Nanobody mutations against a bacterial winged helix-turn-helix protein

The target is a winged helix-turn-helix domain-containing protein from bacteria, possibly one domain of a longer chain. Proteins with this fold often bind DNA. The binder is a nanobody, a single antibody domain that recognizes its target mainly through three loops, CDR1, CDR2 and CDR3.

Target sequence: MKKTDFIVQDLLSKIYQGAYNLNKLPNQRKLASSYKVSRFTIQKAIADLVDMGIISTIQGSGIFINKKALKIH

Starting nanobody: QVQLVETGGGLVQAGGSLRLSCAASGSTSSIPFMGWFRQAPGKEREFVATIRLSSGRTYYADSVKGRFTISRDNGKNMVYLQMHSLKPEDTAIYYCAAFAGSARRGDRLGPYWGQGTQVTVSS

Backbone model:
Amino acid sequence: MKKTDFIVQDLLSKIYQGAYNLNKLPNQRKLASSYKVSRFTIQKAIADLVDMGIISTIQGSGIFINKKALKIH
Amino acid sequence: QVQLVETGGGLVQAGGSLRLSCAASGSTSSIPFMGWFRQAPGKEREFVATIRLSSGRTYYADSVKGRFTISRDNGKNMVYLQMHSLKPEDTAIYYCAAFAGSARRGDRLGPYWGQGTQVTVSS
């Protein structure tokens, strides 16, 4: 079982269901705790979502959902 | 660039079944995930299901578990959504999405979307 794939798929589902206020994800430490995985595993999942254009990381500010990625057209 | 074409939508009675298809064409060699989303009138887009193309690992929204099955055709970048036990609440435009990976550095526009196919479930 690839834990990274599950985390990416679970985060995608939550993002598109509107689960995150202010379009901001919990920081990587909190995500690692919530998913009960290493910080490294979360970093890999976050990198995948960044590469897909779904989220952006901003040093010192956090992890943000790209609103343009939520538009269908 | 990736083009997505959905087919298989239509009108069906409650309790019925439909199978949606999504064909991906263009620069398709590095698509890690594909999926289905839906949007009913006056509501926000809702996640339905995703699949990892390399492994076939699936993930479903709770509202469709046990009723919908996402699947792939490994050699053809085709994804399907088999829908059973349809309810009026499943009425929506269904969109196919393709989530491109980092190997395609020249295009980071986020996910690619199809035009959508209408599913209408009558009571």

Nobody measured anything here: the structures, and every effect on binding, are a model's predictions. Residues are numbered sequentially along each chain as shown, not by an antibody scheme.

In the starting model, the nanobody sits against a target helix containing Asp5, Gln9, Leu12 and Tyr16, with Met52 and Ile54 close by and the chain's tail, around Ala69 and Ile72, at one edge. The binder's CDR2 covers the start of that helix: Arg52 and Arg57 form salt bridges with the target's Asp5, while Tyr59 packs on Phe6, Gln9 and Asp10 and hydrogen-bonds to Asp10. From CDR3, Phe99 packs on Leu12, Met52 and Ile54, and Pro111 packs on Ala69. CDR1 adds Phe33, against Val8, Gln9 and Met52. Framework residues Arg45, Tyr95 and Trp113 reach Ile72.

Each variant below changes the running best, the strongest predicted binder so far.

1. Q: Leu109, in the binder's CDR3, has no steady contact with the target. What consequence does Leu109→Gly have for binding? A: None of note is predicted, so the starting design stays the running best. Gly109 touches nothing either. The binder's Arg45 now packs on the target's Tyr16 and Leu70, but those extra contacts bring no predicted gain.

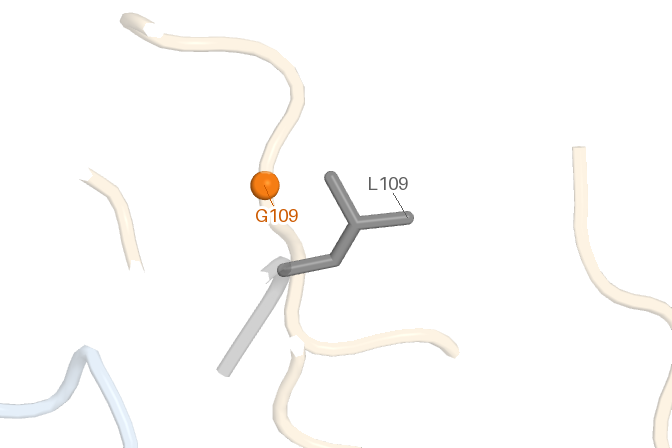
Leu109→Gly in close-up, with the old side chain gray, the new one orange and the target's residues blue; no target residue is close enough to be drawn. Here and below, any dashes link polar atoms that lie close in one sampled model; the discussion ignores those that don't recur across predictions.

2. Q: Ser55, in the binder's CDR2, only grazes the target's Asp5. Is the Ser55→Lys variant going to bind the target worse? A: No, about equally, by prediction, and the mutation is not kept. A positive lysine near an acidic residue sounds promising, yet Lys55 settles on no target residue. The binder's Phe47 also loses its packing on Ser13.

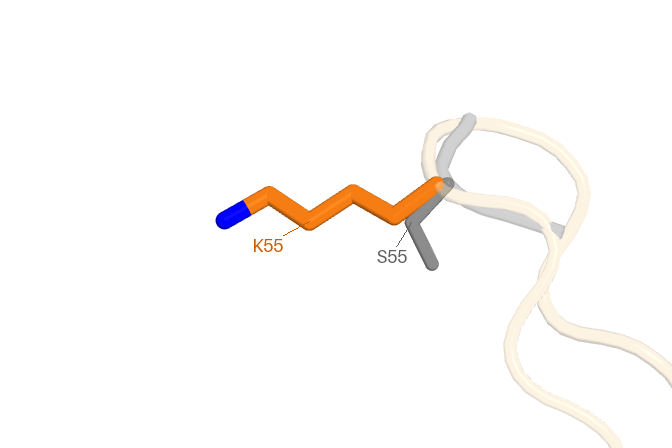
Ser55→Lys, with the old binder laid onto the new pose; no target residue is close enough to be drawn.

3. Q: Phe99, in CDR3, packs on the target's Leu12, Met52 and Ile54. Can I order Phe99→Trp without worrying about losing binding? A: No, binding is predicted to drop, and Phe99 stays. The model finds no arrangement it trusts for this variant, so its contacts can't be read. Tryptophan is also aromatic but larger, and may be too bulky for the space phenylalanine fills.

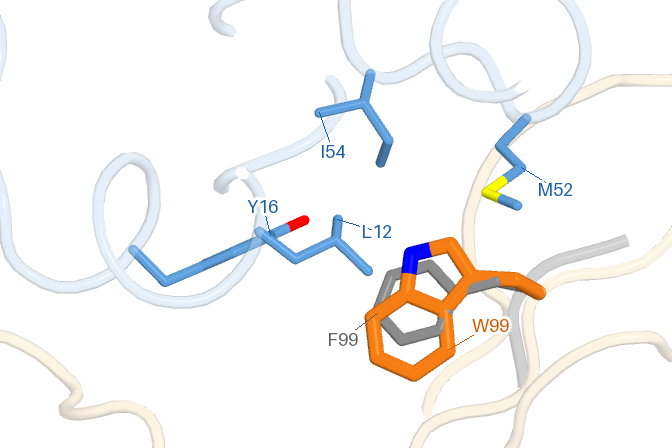
Phe99→Trp, laid onto the earlier design's pose, near the target's Leu12, Tyr16, Met52 and Ile54.

4. Q: Thr58, in CDR2, lightly touches the target's Gln9. What is the net effect on binding when the running best is altered to give the Thr58→Gly variant? A: A net gain in predicted binding, so Gly58 is carried forward. Contacts don't explain it well. Gly58 still only grazes Gln9, and the neighboring Arg57 loses its salt bridge with Asp5. Arg45 gains packing on Tyr16 and Leu70, but the same gain came with no improvement in the first variant.

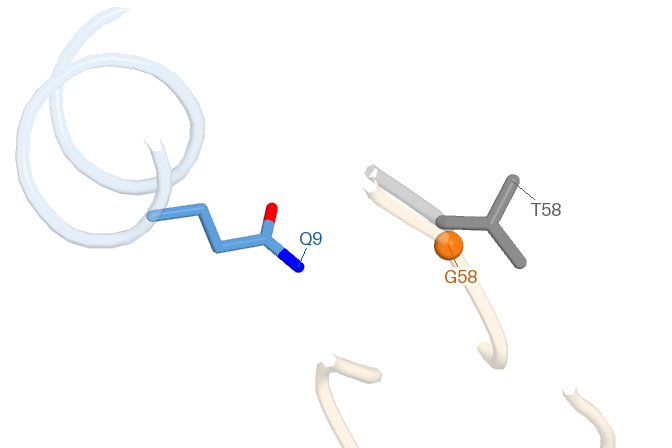
Thr58→Gly in close-up, near the target's Gln9.

5. Q: Pro111, in CDR3, packs on the target's Ile54 and Ala69. Tell me whether Pro111→Val affects how the binder binds the target. A: It seems to: predicted binding weakens greatly, and Pro111 stays. Val111 keeps Ala69 but loses Ile54, and the whole binder shifts. CDR1 suffers, with Phe33 leaving Val8 and Gln9 for Asp51, and Pro32 leaving Met52. Phe47 picks up Leu12 and Tyr16, which doesn't compensate. Proline's rigidity may help hold this loop in place.

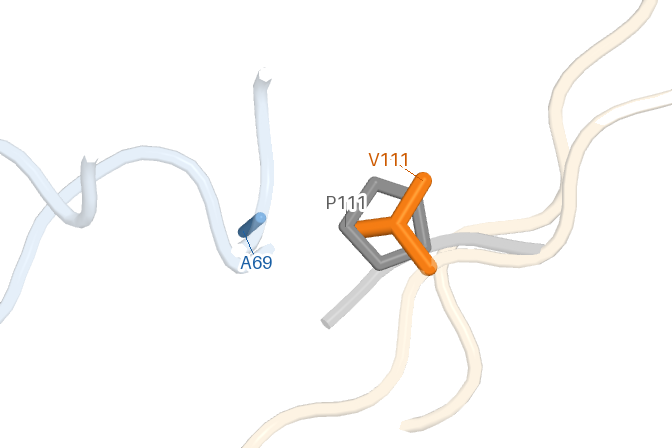
Pro111→Val, with the old binder laid onto the new pose, near the target's Ala69.

6. Q: Ile51, in CDR2, barely reaches the target's Gln9. What consequence does Ile51→Met have for binding? A: Binding is predicted to weaken, and the mutation is dropped. Met51 has no steady target contact, and the pose shifts much as it did with Val111: Phe33 leaves Val8 and Gln9, and Pro32 leaves Met52. Arg57 regains its salt bridge with Asp5, but the prediction is still worse. Methionine's longer, more flexible side chain may disturb the packing beneath the loop.

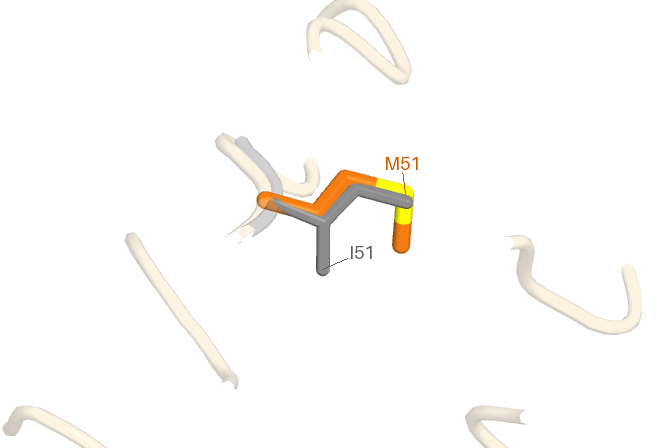
Ile51→Met, with the old binder laid onto the new pose; no target residue is close enough to be drawn.

7. Q: Gly110, in CDR3, sits lightly against the target's Met52, Gly53 and Ala69. Is the Gly110→Thr variant going to bind the target worse? A: Yes, worse, according to the model, so Gly110 stays. Thr110 has no steady contact, and the binder shifts again, with CDR1 losing Val8, Gln9 and Met52. Arg57 again recovers its salt bridge with Asp5 to no overall benefit. Glycine has no side chain, so the likely problem is the added bulk at a close approach.

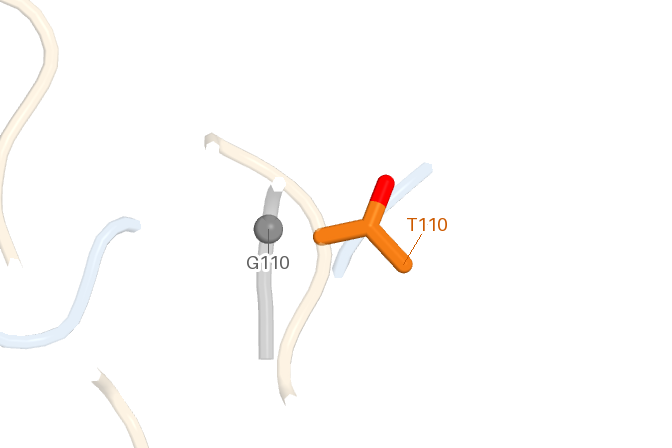
Gly110→Thr, with the old binder laid onto the new pose; no target residue is close enough to be drawn.

8. Q: In the running best, Phe99 packs on the target's Tyr16 as well as Leu12, Met52 and Ile54. Can I order Phe99→Val without worrying about losing binding? A: No, binding likely drops, and by a large margin in the prediction. Val99 keeps only Met52, and the pose shifts, costing CDR1 its contacts with Val8, Gln9 and Met52. Valine is hydrophobic but much smaller, so it probably leaves the space underfilled. Phe99 remains.

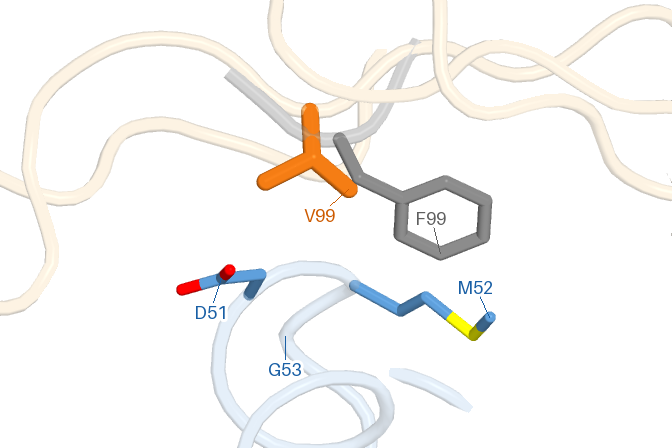
Phe99→Val, with the old binder laid onto the new pose, near the target's Asp51, Met52 and Gly53.

9. Q: Tyr59, in CDR2, packs on the target's Phe6, Gln9, Asp10 and Ser13, and hydrogen-bonds to Asp10. What is the net effect on binding when the running best is altered to give the Tyr59→His variant? A: A net gain in predicted binding, so His59 joins Gly58 in the running best. His59 gives up Ser13 but keeps the other contacts, including the hydrogen bond to Asp10, and Phe47 now packs on Gln17. Histidine can carry a positive charge, which may suit a position beside an acidic residue.

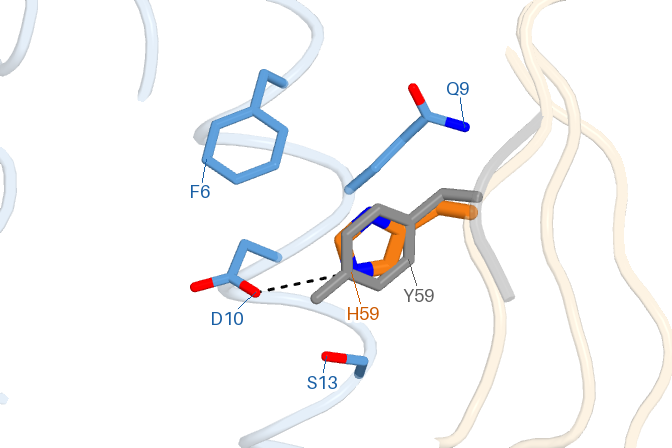
Tyr59→His in close-up, near the target's Phe6, Gln9, Asp10 and Ser13.

10. Q: Phe99 still packs on the target's Leu12, Tyr16, Met52 and Ile54. Tell me whether Phe99→Tyr affects how the binder binds the target. A: It seems to: predicted binding weakens greatly, and Phe99 stays. No trustworthy pose emerges, so there are no contacts to compare. Tyrosine is nearly phenylalanine plus a hydroxyl, which suggests that a polar group is poorly tolerated among these mostly hydrophobic neighbors.

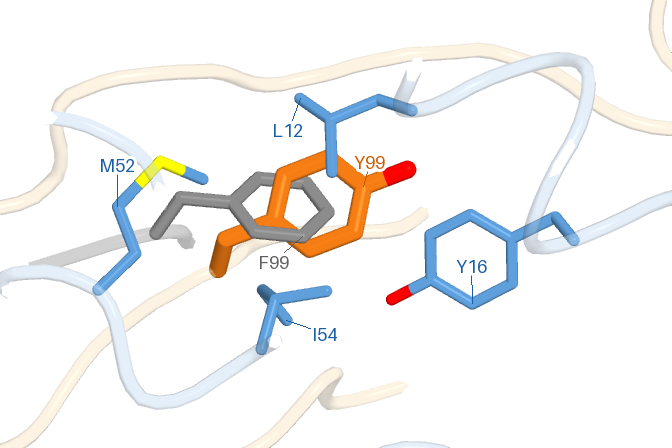
Phe99→Tyr in close-up, near the target's Leu12, Tyr16, Met52 and Ile54.

11. Q: Arg104 and Asp107, both in CDR3, have no steady target contacts. What consequence does Arg104→Val/Asp107→Tyr have for binding? A: Binding is predicted to become stronger, and both mutations are carried forward. Neither new residue touches the target steadily. The one gain is nearby, where the binder's Arg105 packs on Gly53. That is thin evidence for a cause, and the two mutations came together, so neither can take the credit alone.

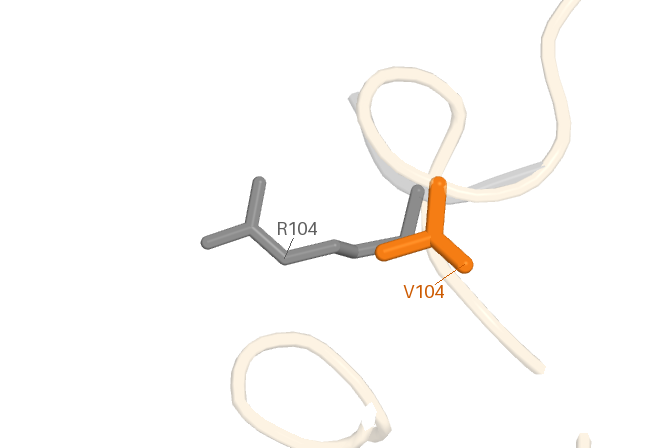
Arg104→Val in close-up; no target residue is close enough to be drawn.

12. Q: Phe99 holds the same four target residues, Leu12, Tyr16, Met52 and Ile54. Is the Phe99→Leu variant going to bind the target worse? A: Yes, worse, the model predicts, so Phe99 is kept. Leu99 packs only on Met52. The pose shifts, and CDR1 trades Asp5, Val8 and Met52 for Asp48 and Asp51. Leucine is hydrophobic but lacks the flat aromatic ring, which probably matters here.

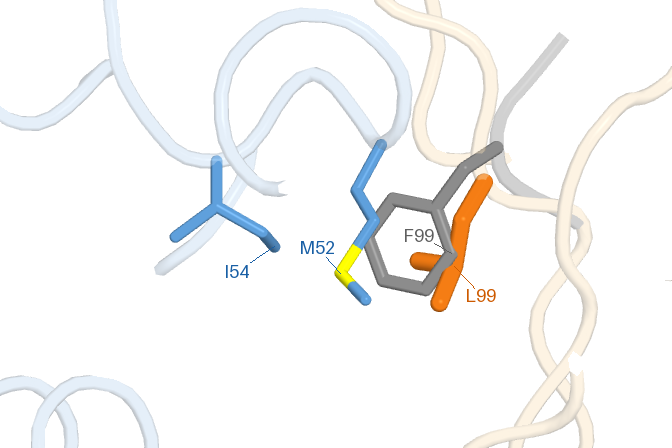
Phe99→Leu, with the old binder laid onto the new pose, near the target's Met52 and Ile54.

13. Q: In the running best, Gly58 grazes the target's Gln9, and Leu109 now packs on Lys68. Can I order Gly58→Thr/Leu109→Gly without worrying about losing binding? A: No, binding likely drops in this prediction, and neither mutation is kept. Thr58 still grazes Gln9, while Gly109 has no steady contact. Tyr107 gains hydrogen bonds to the backbone of Asp51 and Gly53, but Ser102 and Arg105 lose hydrogen bonds at Asp51, and Pro32 loses Met52. This pair alone can't show which mutation does the harm.

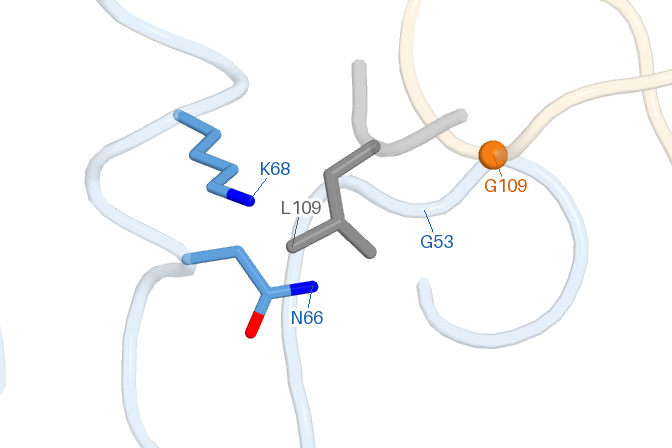
Leu109→Gly from the double variant, near the target's Gly53, Asn66 and Lys68.

14. Q: Leu109 packs on the target's Lys68. What is the net effect on binding when the running best is altered to give the Leu109→Gly variant, with Gly58 left in place? A: A net loss in predicted binding, so Leu109 stays. Gly109 only brushes Met52 and Gly53, and Arg105 loses its packing on Gly53. The same mutation was neutral in the starting design, where Leu109 had no steady contact. The likely reason is that there is now side-chain packing to lose.

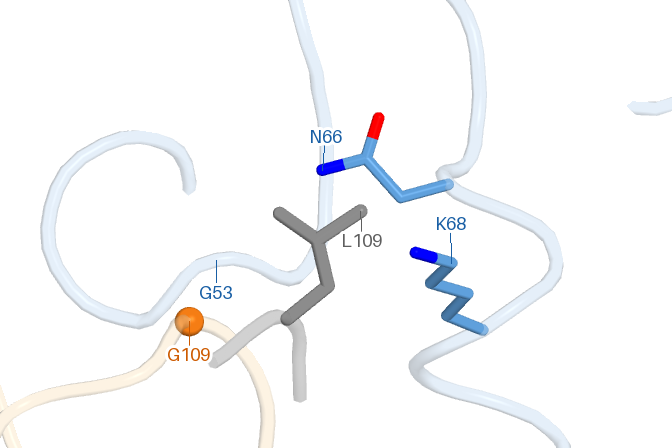
Leu109→Gly as a single mutation, near the target's Gly53, Asn66 and Lys68.

15. Q: In CDR3, Gly101 lightly touches the target's Asp51, while Arg105 packs on Met52 and Gly53 and hydrogen-bonds to the backbone of Asp51 and Met52. Tell me whether Gly101→Lys/Arg105→Val affects how the binder binds the target. A: It seems to: predicted binding weakens, and both mutations are dropped. Lys101 gains a salt bridge with Asp48 and packs on Asp51, but Val105 has no steady contact. Valine can't form arginine's side-chain hydrogen bonds, a plausible cause, though the pair doesn't separate the two effects.

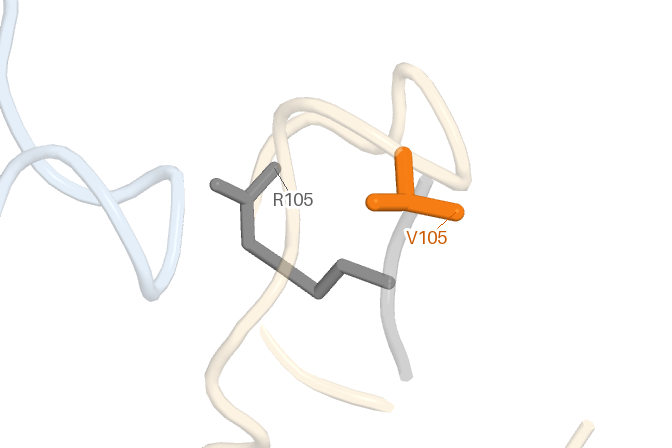
Arg105→Val, with the old binder laid onto the new pose; no target residue is close enough to be drawn.

16. Q: His59 packs on the target's Phe6, Gln9 and Asp10, and hydrogen-bonds to Asp10. What consequence does His59→Tyr, a return to the starting residue, have for binding? A: Binding is predicted to become much weaker, so His59 stays. The model no longer settles on a pose it trusts, leaving no contacts to read. The result agrees with the earlier gain from histidine, whose smaller, more polar ring seems to suit this spot.

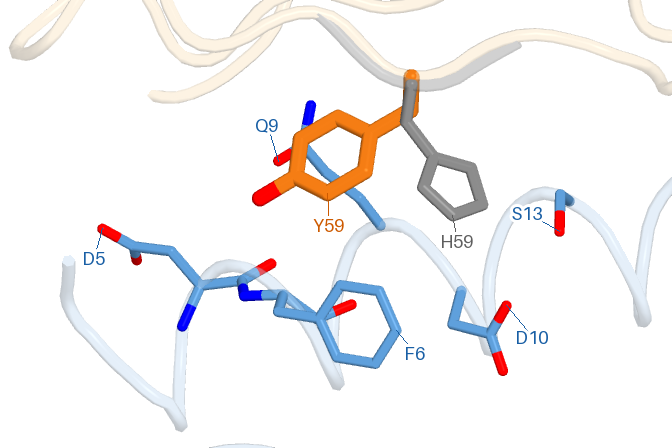
His59→Tyr, laid onto the earlier design's pose, near the target's Asp5, Phe6, Gln9, Asp10 and Ser13.

17. Q: Gly110 shares a backbone-to-backbone hydrogen bond with the target's Gly53. Is the Gly110→Leu variant going to bind the target worse? A: Yes, much worse, by prediction, and Gly110 stays. No reliable pose is found. As with threonine, the likely trouble is a side chain where the two backbones run close together.

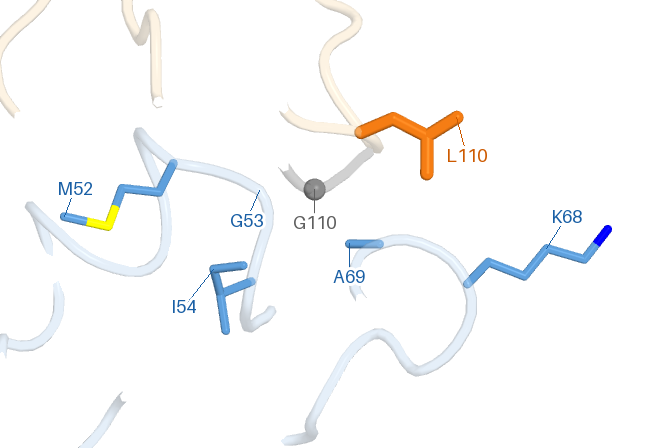
Gly110→Leu in close-up, near the target's Met52, Gly53, Ile54, Lys68 and Ala69.

The overall best is therefore the design carrying Thr58→Gly, Tyr59→His, Arg104→Val and Asp107→Tyr. It is predicted to bind far better than the start, and the model is confident of its interface.

Final nanobody: QVQLVETGGGLVQAGGSLRLSCAASGSTSSIPFMGWFRQAPGKEREFVATIRLSSGRGHYADSVKGRFTISRDNGKNMVYLQMHSLKPEDTAIYYCAAFAGSAVRGYRLGPYWGQGTQVTVSS

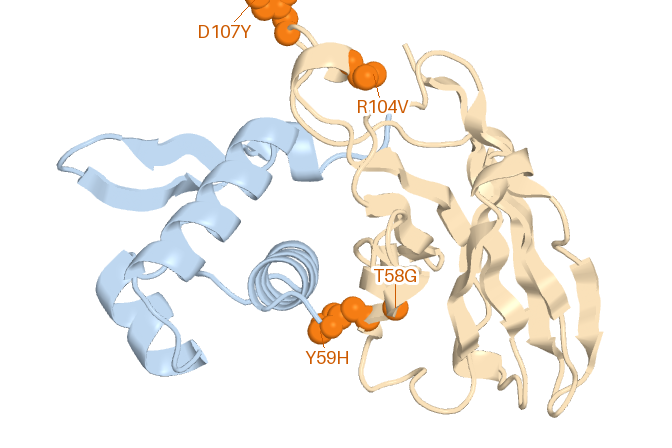
The whole final complex, with the target pale blue, the binder pale orange and the side chains that differ from the start shown as orange spheres.

What does this target want from a binder? The predictions favor phenylalanine at position 99, set among the target's Leu12, Tyr16, Met52 and Ile54. Larger, smaller and more polar replacements all lost, so the need appears to be for a hydrophobic aromatic ring of that size. Beside it, position 110 favors glycine, since both side chains tried there lost, and position 111 favors proline over the one alternative tested.

Over the start of the target's helix, position 59 favors a compact, polar ring that can pack on Phe6 and hydrogen-bond to Asp10; histidine beat tyrosine in both directions. Glycine at 58 helped when tested alone, for reasons the contacts don't show. Arg52's salt bridge with Asp5 persists in the final model, but position 52 was never varied.

Elsewhere the advice is softer. Leucine at 109 is worth keeping once it packs on Lys68. Arginine at 105 appears useful for its hydrogen bonds to the target's backbone, but it was changed only alongside Gly101. Valine at 104 and tyrosine at 107 are supported only as a pair. Avoid bulk at 110, polar or undersized residues at 99, and changes that shift the pose: whenever CDR1 lost its hold on Val8 and Met52, a new contact or salt bridge elsewhere did not rescue the prediction.